# Antibody interface with an ArsR-type helix-turn-helix protein

The binder, an antibody Fv, covers several helices and an adjoining loop on a bacterial HTH arsR-type domain-containing protein. This surface mixes charged side chains with nonpolar ones and exposed backbone. All structures and binding effects here are model predictions, so experiments might show something different.

Target sequence: MSLPHPNLDQISLANVLSVLGDQTRLAIVGYLACNEGLAVSCGQFSEFGSKTNLSYHLAKLREAGITHTEVAGTSRLISLRRADLDSRFPGLLDSIITAAQELPALERLRDEA

Starting Fv: VH: QVQLQESGPGLVKPSETLSLTCTVSGFSIKSGQIHWVRQAPGKGLEWLGVINHEGQTKYNTPFTSRLTISVDTSKNQFSLKLSSVTAADTAVYYCARGYQRYFDHWGQGTLVTVSS VL: EIVLTQSPDFQSVTPKEKVTITCRASQSVSRYLHWYQQKPDQSPKLLIKHASTLESGIPSRFSGSGSGTDFTLTINSLEAEDAATYYCQQSYSSLRTFGQGTKLEIK

A model of the two together, with the target as the first chain:
Amino acid sequence: MSLPHPNLDQISLANVLSVLGDQTRLAIVGYLACNEGLAVSCGQFSEFGSKTNLSYHLAKLREAGITHTEVAGTSRLISLRRADLDSRFPGLLDSIITAAQELPALERLRDEA
Amino acid sequence: QVQLQESGPGLVKPSETLSLTCTVSGFSIKSGQIHWVRQAPGKGLEWLGVINHEGQTKYNTPFTSRLTISVDTSKNQFSLKLSSVTAADTAVYYCARGYQRYFDHWGQGTLVTVSS
Amino acid sequence: EIVLTQSPDFQSVTPKEKVTITCRASQSVSRYLHWYQQKPDQSPKLLIKHASTLESGIPSRFSGSGSGTDFTLTINSLEAEDAATYYCQQSYSSLRTFGQGTKLEIK
Repeated sequence: MSLPHPNLDQISLANVLSVLGDQTRLAIVGYLACNEGLAVSCGQFSEFGSKTNLSYHLAKLREAGITHTEVAGTSRLISLRRADLDSRFPGLLDSIITAAQELPALERLRDEA
Repeated sequence: QVQLQESGPGLVKPSETLSLTCTVSGFSIKSGQIHWVRQAPGKGLEWLGVINHEGQTKYNTPFTSRLTISVDTSKNQFSLKLSSVTAADTAVYYCARGYQRYFDHWGQGTLVTVSS
Repeated sequence: EIVLTQSPDFQSVTPKEKVTITCRASQSVSRYLHWYQQKPDQSPKLLIKHASTLESGIPSRFSGSGSGTDFTLTINSLEAEDAATYYCQQSYSSLRTFGQGTKLEIK
């Protein structure tokens, strides 16, 4: 059973900006930007919030077309739809990720060792 | 500041295993990827593979049977092992941090010579 | 595998001249092409990311352009310190690849 994702032409700027107007979702996007090309499971976001809250945020990102969720057995693999977002809104994702890296929550995760 | 440092033996005998370590500092390994890249003397750059802090990897196709990349998060260390080496594996080996699909920081590199 | 072919392989250039290096991908890599400079006995250094964005601390005489399959690195008013080998690298695929390199020497 696959999860619903919007088609490329269904991704709207207003919805993307609305969904990214949340500190947890910005932190998730920033983490994904550091892991592109690898399979990132939803369990890797445990430091961003509760399982219930994370499930909500991941669904919002997916429904806006910012992320893709692939169901692989018992795992859900999350990735940025970078090519689609770059095609629709050139430069937008890069600007948001760069700005988001100055946020305290994301900054603290990046400094954890 | 982000720092990466490769280390390991400079000489490895043919058919044995090349083993290297990349020690990182100045960033959280939880929010980055480490790539391994090599360069044979006088030749270009060759991407070997990538790993993140969870131990998830991707290897360049020619190396899938011989290459192992691993991480020890308690030591901020990443390791590369390349088995069954030949003279063709003589190269400078680099580790580099992947960020937003590009390599923004590189180690100084370490030369490994494969010779009898 | 996405093959990156750089041109030229080698160029001997005079200071203050404009230098153009090209990189052609065997298939579209969108804008996920990056340029690195490697001076003799040094590690590569990122110059240009995502086709055209200059990395912090890199002189403005360097610029990049292109999308899809054809990309260009330009050095306006070459300086002696720019003698190096230049590599393009694509990250459209999870299997990253590099071009074969372009060596610039100063006359």

Numbering is sequential along each chain, without an antibody numbering scheme. Each variant is compared with the baseline, the best design up to that point.

## CDR-H3 and the surrounding loops

Heavy-chain Gln56Trp and Arg101Gln come together. Gln56 hydrogen-bonds to target Gln44 and the Ala39 backbone, while Arg101 forms a salt bridge with target Glu36 and lies against Arg82. Predicted affinity is far lower. The variant cannot be placed reliably, so added bulk and lost charge both remain possible causes.

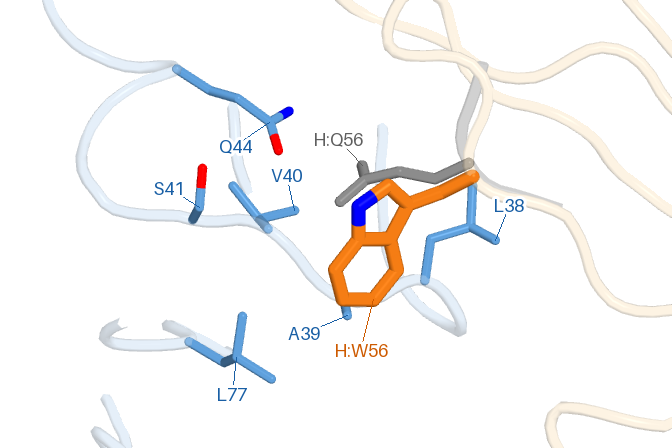
Heavy-chain Gln56Trp laid onto the baseline pose, with the old side chain gray, the new one orange, and target residues including Ala39 and Gln44 blue. Here and below, any dashes link polar atoms that lie close in one sampled model; the text counts only contacts that most of the models share.

Heavy-chain Tyr99Phe removes the hydroxyl from a residue that rests against target Cys34 and Gln101 and hydrogen-bonds to the latter. The variant ranks far higher and becomes the baseline. Phe99 gives up that bond, keeps the packing and also reaches target Ile97, while heavy-chain Gln100 gains a hydrogen bond to target Thr98. A fully nonpolar ring probably settles better into this patch.

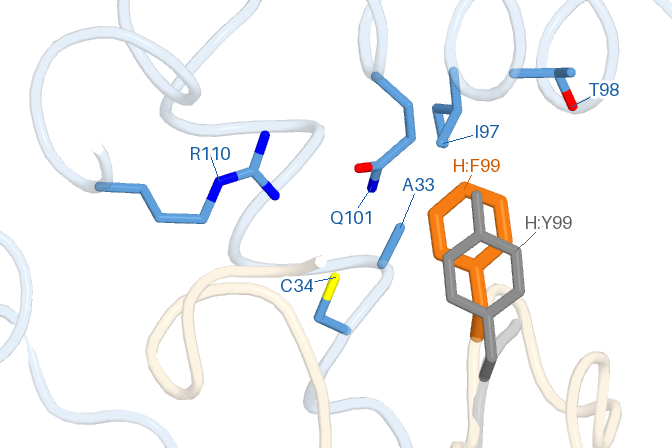
Heavy-chain Tyr99Phe beside target Cys34, Ile97 and Gln101.

Heavy-chain Gly32Tyr and His53Leu replace a glycine that grazes target Cys34 and a histidine that leans on target Tyr31. Predicted affinity decreases sharply. No dependable pose emerges, though there may be too little room for a ring in place of the glycine.

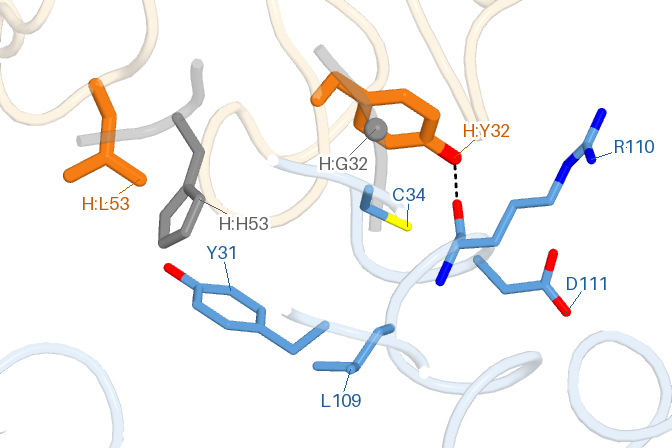
Heavy-chain Gly32Tyr and His53Leu near target Tyr31 and Cys34.

Heavy-chain Tyr102Asp accompanies light-chain Arg31Thr. The tyrosine only brushes target Thr98, whereas the arginine forms salt bridges with target Asp86 and Asp94. This variant is expected to be a much weaker binder. Its placement is uncertain, but both mutations make the Fv more negative, which plausibly suits this acidic patch poorly.

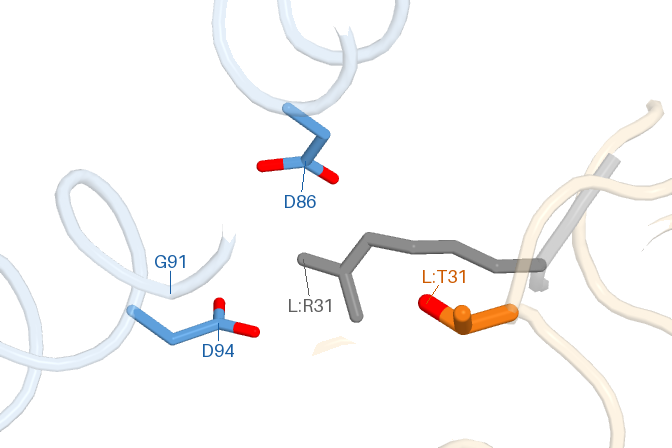
Light-chain Arg31Thr with target Asp86 and Asp94.

Heavy-chain Gln100Asn shortens a residue that touches target Ile97 and hydrogen-bonds to target Arg82, Thr98 and the backbones of Ala33 and Asp94. It underperforms in silico. Asn100 loses the bonds to Thr98 and Asp94 while keeping the rest, suggesting that the amide needs glutamine's reach.

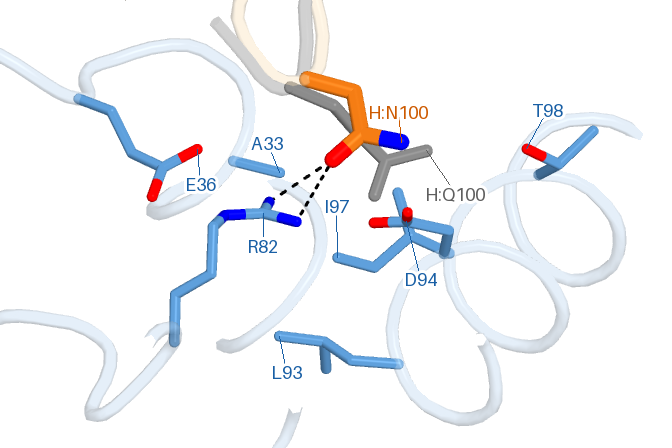
Heavy-chain Gln100Asn among target Arg82, Asp94, Ile97 and Thr98.

## Heavy-chain contacts from target Tyr31 to Glu47

Heavy-chain Lys30Arg and Ser31Asn alter a lysine salt-bridged to target Glu47 and a serine at the fringe of target Cys34 and Gln101. Predicted affinity increases, and both mutations carry forward. Arg30 keeps the salt bridge, Asn31 stays peripheral, and heavy-chain His53 gains a hydrogen bond to target Tyr31. A small shift of the loops may be responsible, but neither mutation can be credited alone.

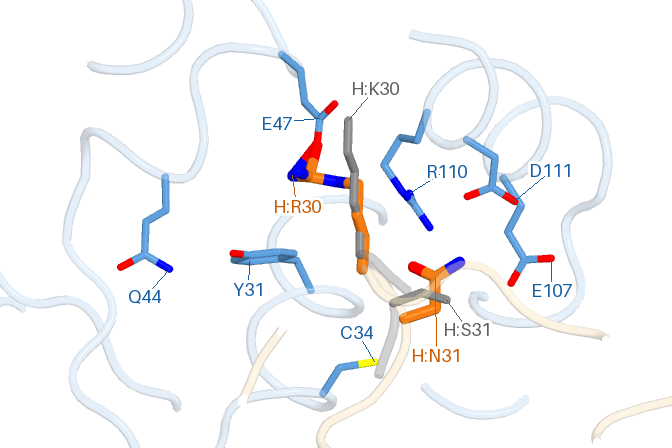
Heavy-chain Lys30Arg and Ser31Asn near target Tyr31, Cys34 and Glu47.

Heavy-chain Arg101Tyr puts a ring where arginine pairs with target Glu36, close to the like charge of target Arg82. The variant ranks far lower. Tyr101 hydrogen-bonds to both residues, but the salt bridge is gone, and heavy-chain Gln100 loses its bonds to target Ala33 and Arg82. The ion pair seems to be worth more than any relief from repulsion.

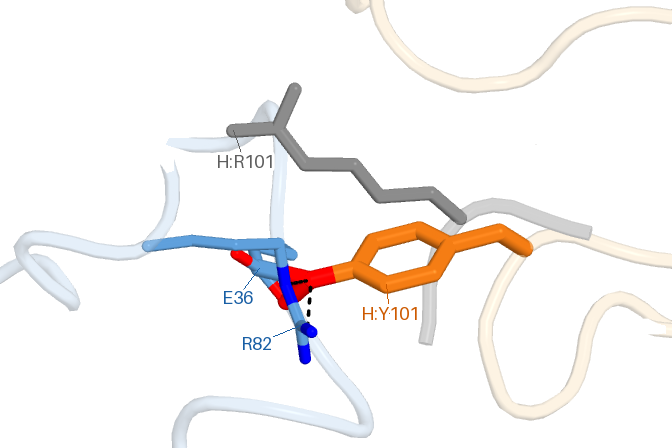
Heavy-chain Arg101Tyr with target Glu36 and Arg82.

Heavy-chain Glu54Leu and Gln56Val make CDR-H2 more hydrophobic. Glu54 sits against target Gln44, and Gln56 hydrogen-bonds to that residue and the target Ala39 backbone. Predicted affinity is lower. Leu54 still meets Gln44 and Val56 contacts target Leu38, but this packing apparently fails to repay the lost hydrogen bonds.

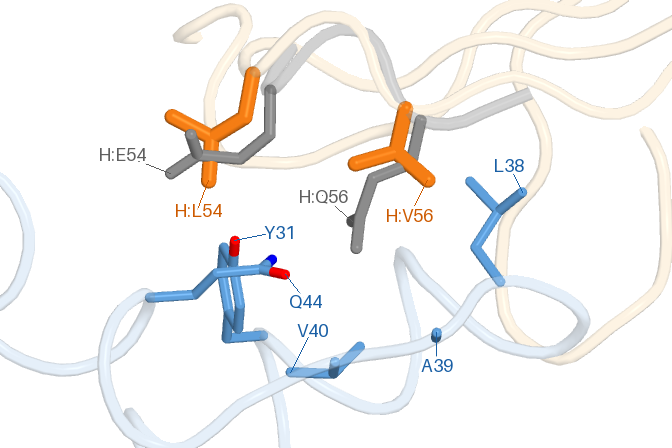
Heavy-chain Glu54Leu and Gln56Val beside target Leu38, Ala39 and Gln44.

In the next variant, heavy-chain Gln33Asp joins Glu54Gln. Gln33 hydrogen-bonds to the target backbone at Cys34 and Glu36, and Glu54 contacts target Gln44. The pair underperforms heavily in silico. Gln54 adds a hydrogen bond to Gln44, but Asp33 makes only a backbone-to-backbone bond with Cys34, and light-chain Arg31 loses its salt bridge to target Asp94. A carboxylate is probably unwelcome near backbone carbonyls and the acidic Glu36.

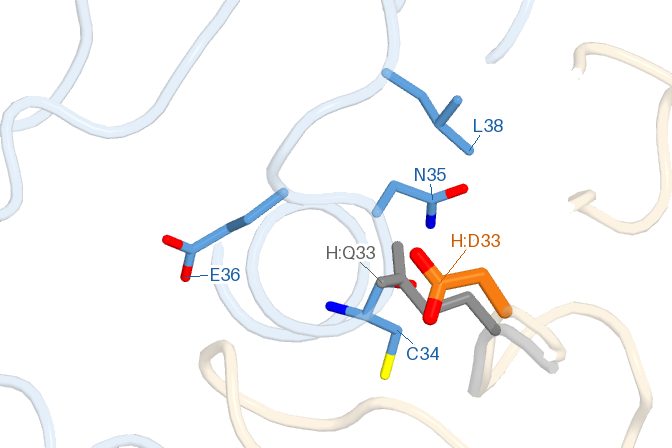
Heavy-chain Gln33Asp facing target Cys34, Asn35 and Glu36.

Heavy-chain Gln33Lys and Val50Leu change the same backbone-binding glutamine and a valine that skims target Leu38. A much weaker binder is expected. Without a trustworthy pose, the effect of the new charge cannot be separated from possible crowding by leucine.

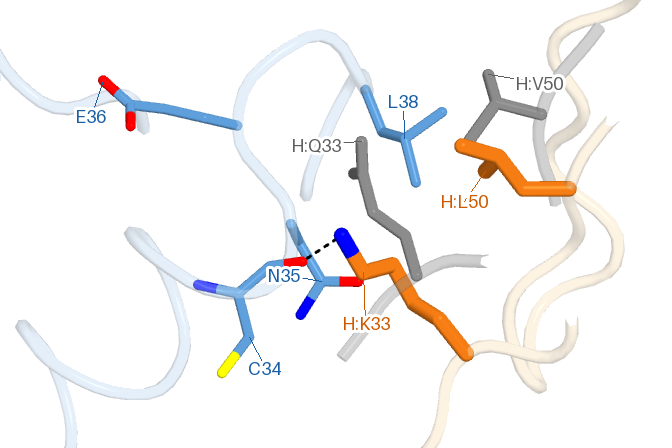
Heavy-chain Gln33Lys and Val50Leu near target Cys34, Glu36 and Leu38.

Heavy-chain Arg30Lys and Phe99Tyr restore starting residues where Arg30 pairs with target Glu47 and Phe99 nestles against target Cys34, Ile97 and Gln101. Predicted affinity decreases greatly. Lys30 retains the salt bridge, Tyr99 trades the Ile97 contact for a hydrogen bond to Gln101, and heavy-chain His53 loses its bond to target Tyr31. Given the earlier result for Tyr99Phe alone, the returning hydroxyl is the likelier main cause.

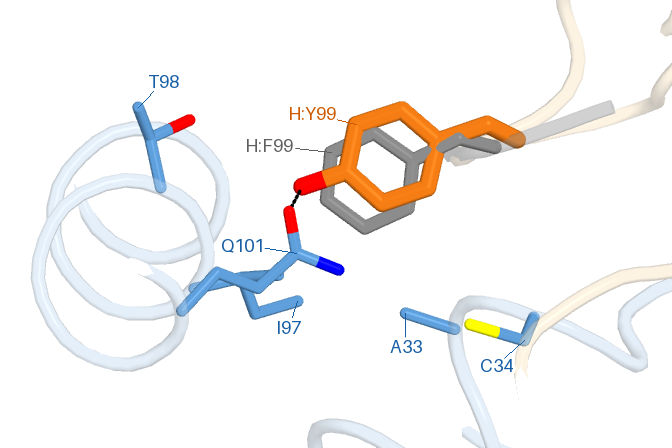
Heavy-chain Phe99Tyr beside target Cys34, Ile97 and Gln101.

Heavy-chain Gln33Ser and Glu54Ala shrink the glutamine bonded to the target backbone at Cys34 and Glu36, and the glutamate against target Gln44. This variant outperforms the baseline in silico and replaces it. Ser33 hydrogen-bonds to the Cys34 backbone through its own backbone and its hydroxyl, Ala54 still touches Gln44, and heavy-chain Asn31 now meets target Arg110. The smaller residues may allow a closer fit, and shedding a negative charge may also help, but their shares are unresolved.

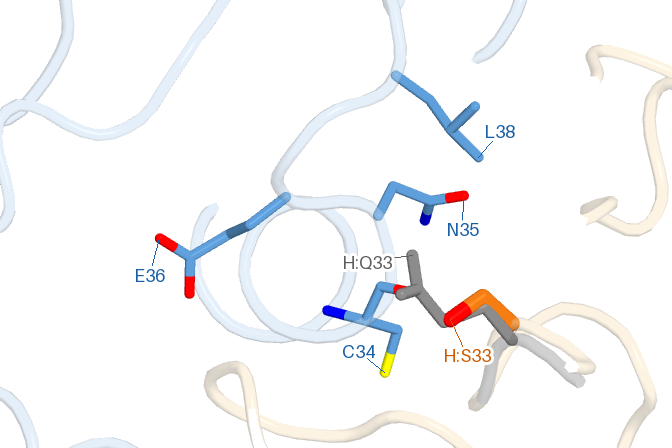
Heavy-chain Gln33Ser facing target Cys34, Asn35 and Glu36.

## Target Glu36, Arg82 and the interface rim

Heavy-chain Arg101His exchanges the arginine that spans target Glu36 and Arg82 for a shorter, mostly neutral residue. Predicted affinity is much lower. His101 hydrogen-bonds to Glu36 but loses the salt bridge and the packing against Arg82, so it probably lacks both the charge and the length for this site.

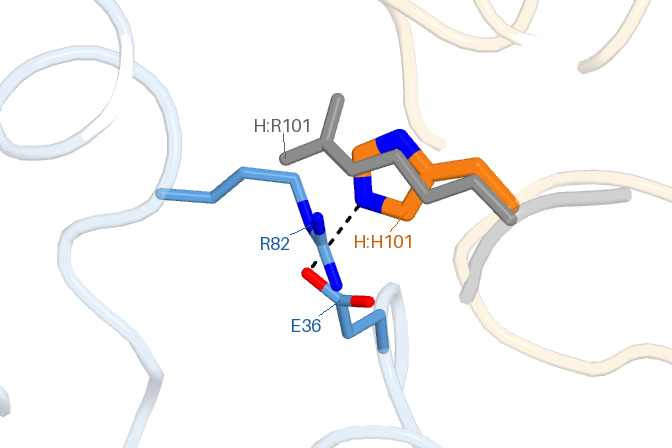
Heavy-chain Arg101His with target Glu36 and Arg82.

Heavy-chain Arg101His then appears with heavy-chain Ser28Met, at a serine that contacts target Arg110. The combination ranks far lower. Met28 scarcely reaches Arg110, His101 again forms no salt bridge, and heavy-chain Ser33 loses its bonds to target Cys34. The histidine could explain the drop by itself, leaving methionine's effect unclear.

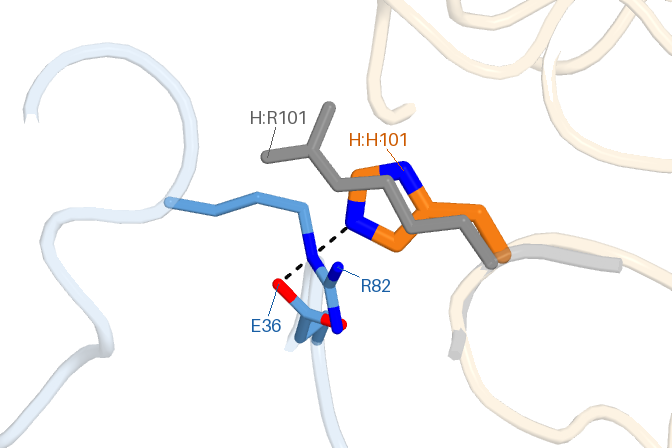
Heavy-chain Arg101His in the double variant, beside target Glu36 and Arg82.

Heavy-chain His53Val removes a ring that lies against target Tyr31 and hydrogen-bonds to it. Predicted affinity is about unchanged, and the baseline stays. Val53 makes only glancing contact with Tyr31, which suggests that the histidine's interactions add little overall.

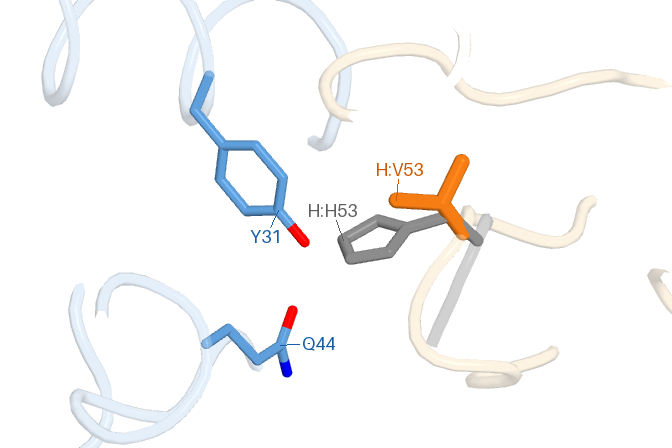
Heavy-chain His53Val near target Tyr31 and Gln44.

Heavy-chain Gly32Phe and Arg101Lys replace the glycine bordering target Cys34 and the arginine paired with target Glu36. The result is expected to be a far weaker binder. Phe32 hardly engages the target, and Lys101 lies against target Glu36 and Arg82 without a salt bridge. Positive charge alone may not substitute for arginine's shape, although the ring could also disturb CDR-H1.

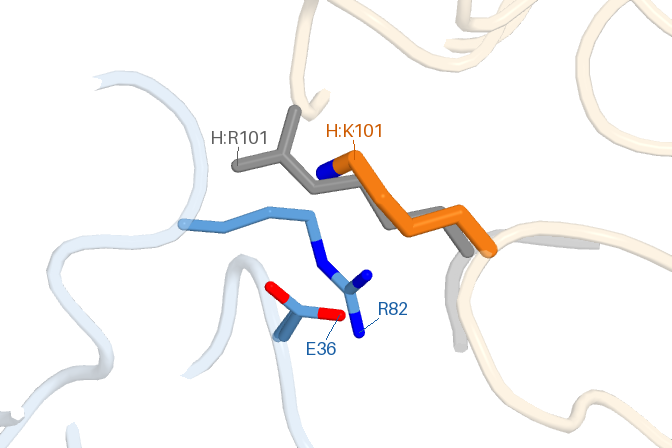
Heavy-chain Arg101Lys with target Glu36 and Arg82.

## The whole interface

The best design carries heavy-chain Lys30Arg, Ser31Asn, Gln33Ser, Glu54Ala and Tyr99Phe, with the light chain unchanged. It ranks far higher than the starting Fv, and its interface is modelled with confidence.

Final Fv: VH: QVQLQESGPGLVKPSETLSLTCTVSGFSIRNGSIHWVRQAPGKGLEWLGVINHAGQTKYNTPFTSRLTISVDTSKNQFSLKLSSVTAADTAVYYCARGFQRYFDHWGQGTLVTVSS VL: EIVLTQSPDFQSVTPKEKVTITCRASQSVSRYLHWYQQKPDQSPKLLIKHASTLESGIPSRFSGSGSGTDFTLTINSLEAEDAATYYCQQSYSSLRTFGQGTKLEIK

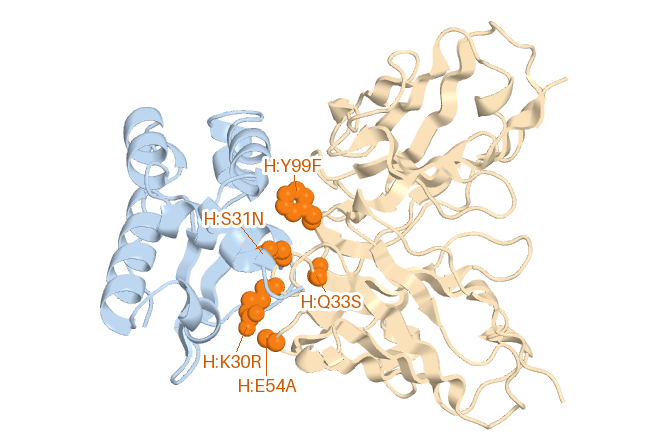
The final complex, with the target pale blue, the binder pale orange, and side chains that differ from the start as orange spheres.

The predictions favor an interface built around heavy-chain CDR-H3. Phe99 supplies a nonpolar ring for target Cys34 and Ile97, Gln100 an amide long enough to reach target Asp94 and Thr98, and Arg101 a guanidinium group for target Glu36. Each of these preferences is supported by a single mutation.

On the less direct evidence of paired mutations, the predictions also favor a small, neutral polar residue at heavy-chain position 33, a hydrogen-bonding glutamine at heavy-chain 56, and light-chain Arg31 facing target Asp86 and Asp94. Heavy-chain Arg30 suits target Glu47, while heavy-chain positions 53 and 54 tolerate smaller side chains. The predictions argue against replacing heavy-chain Arg101, shortening Gln100 or adding a hydroxyl to Phe99, and more tentatively against a ring at heavy-chain position 32 or a charge at 33.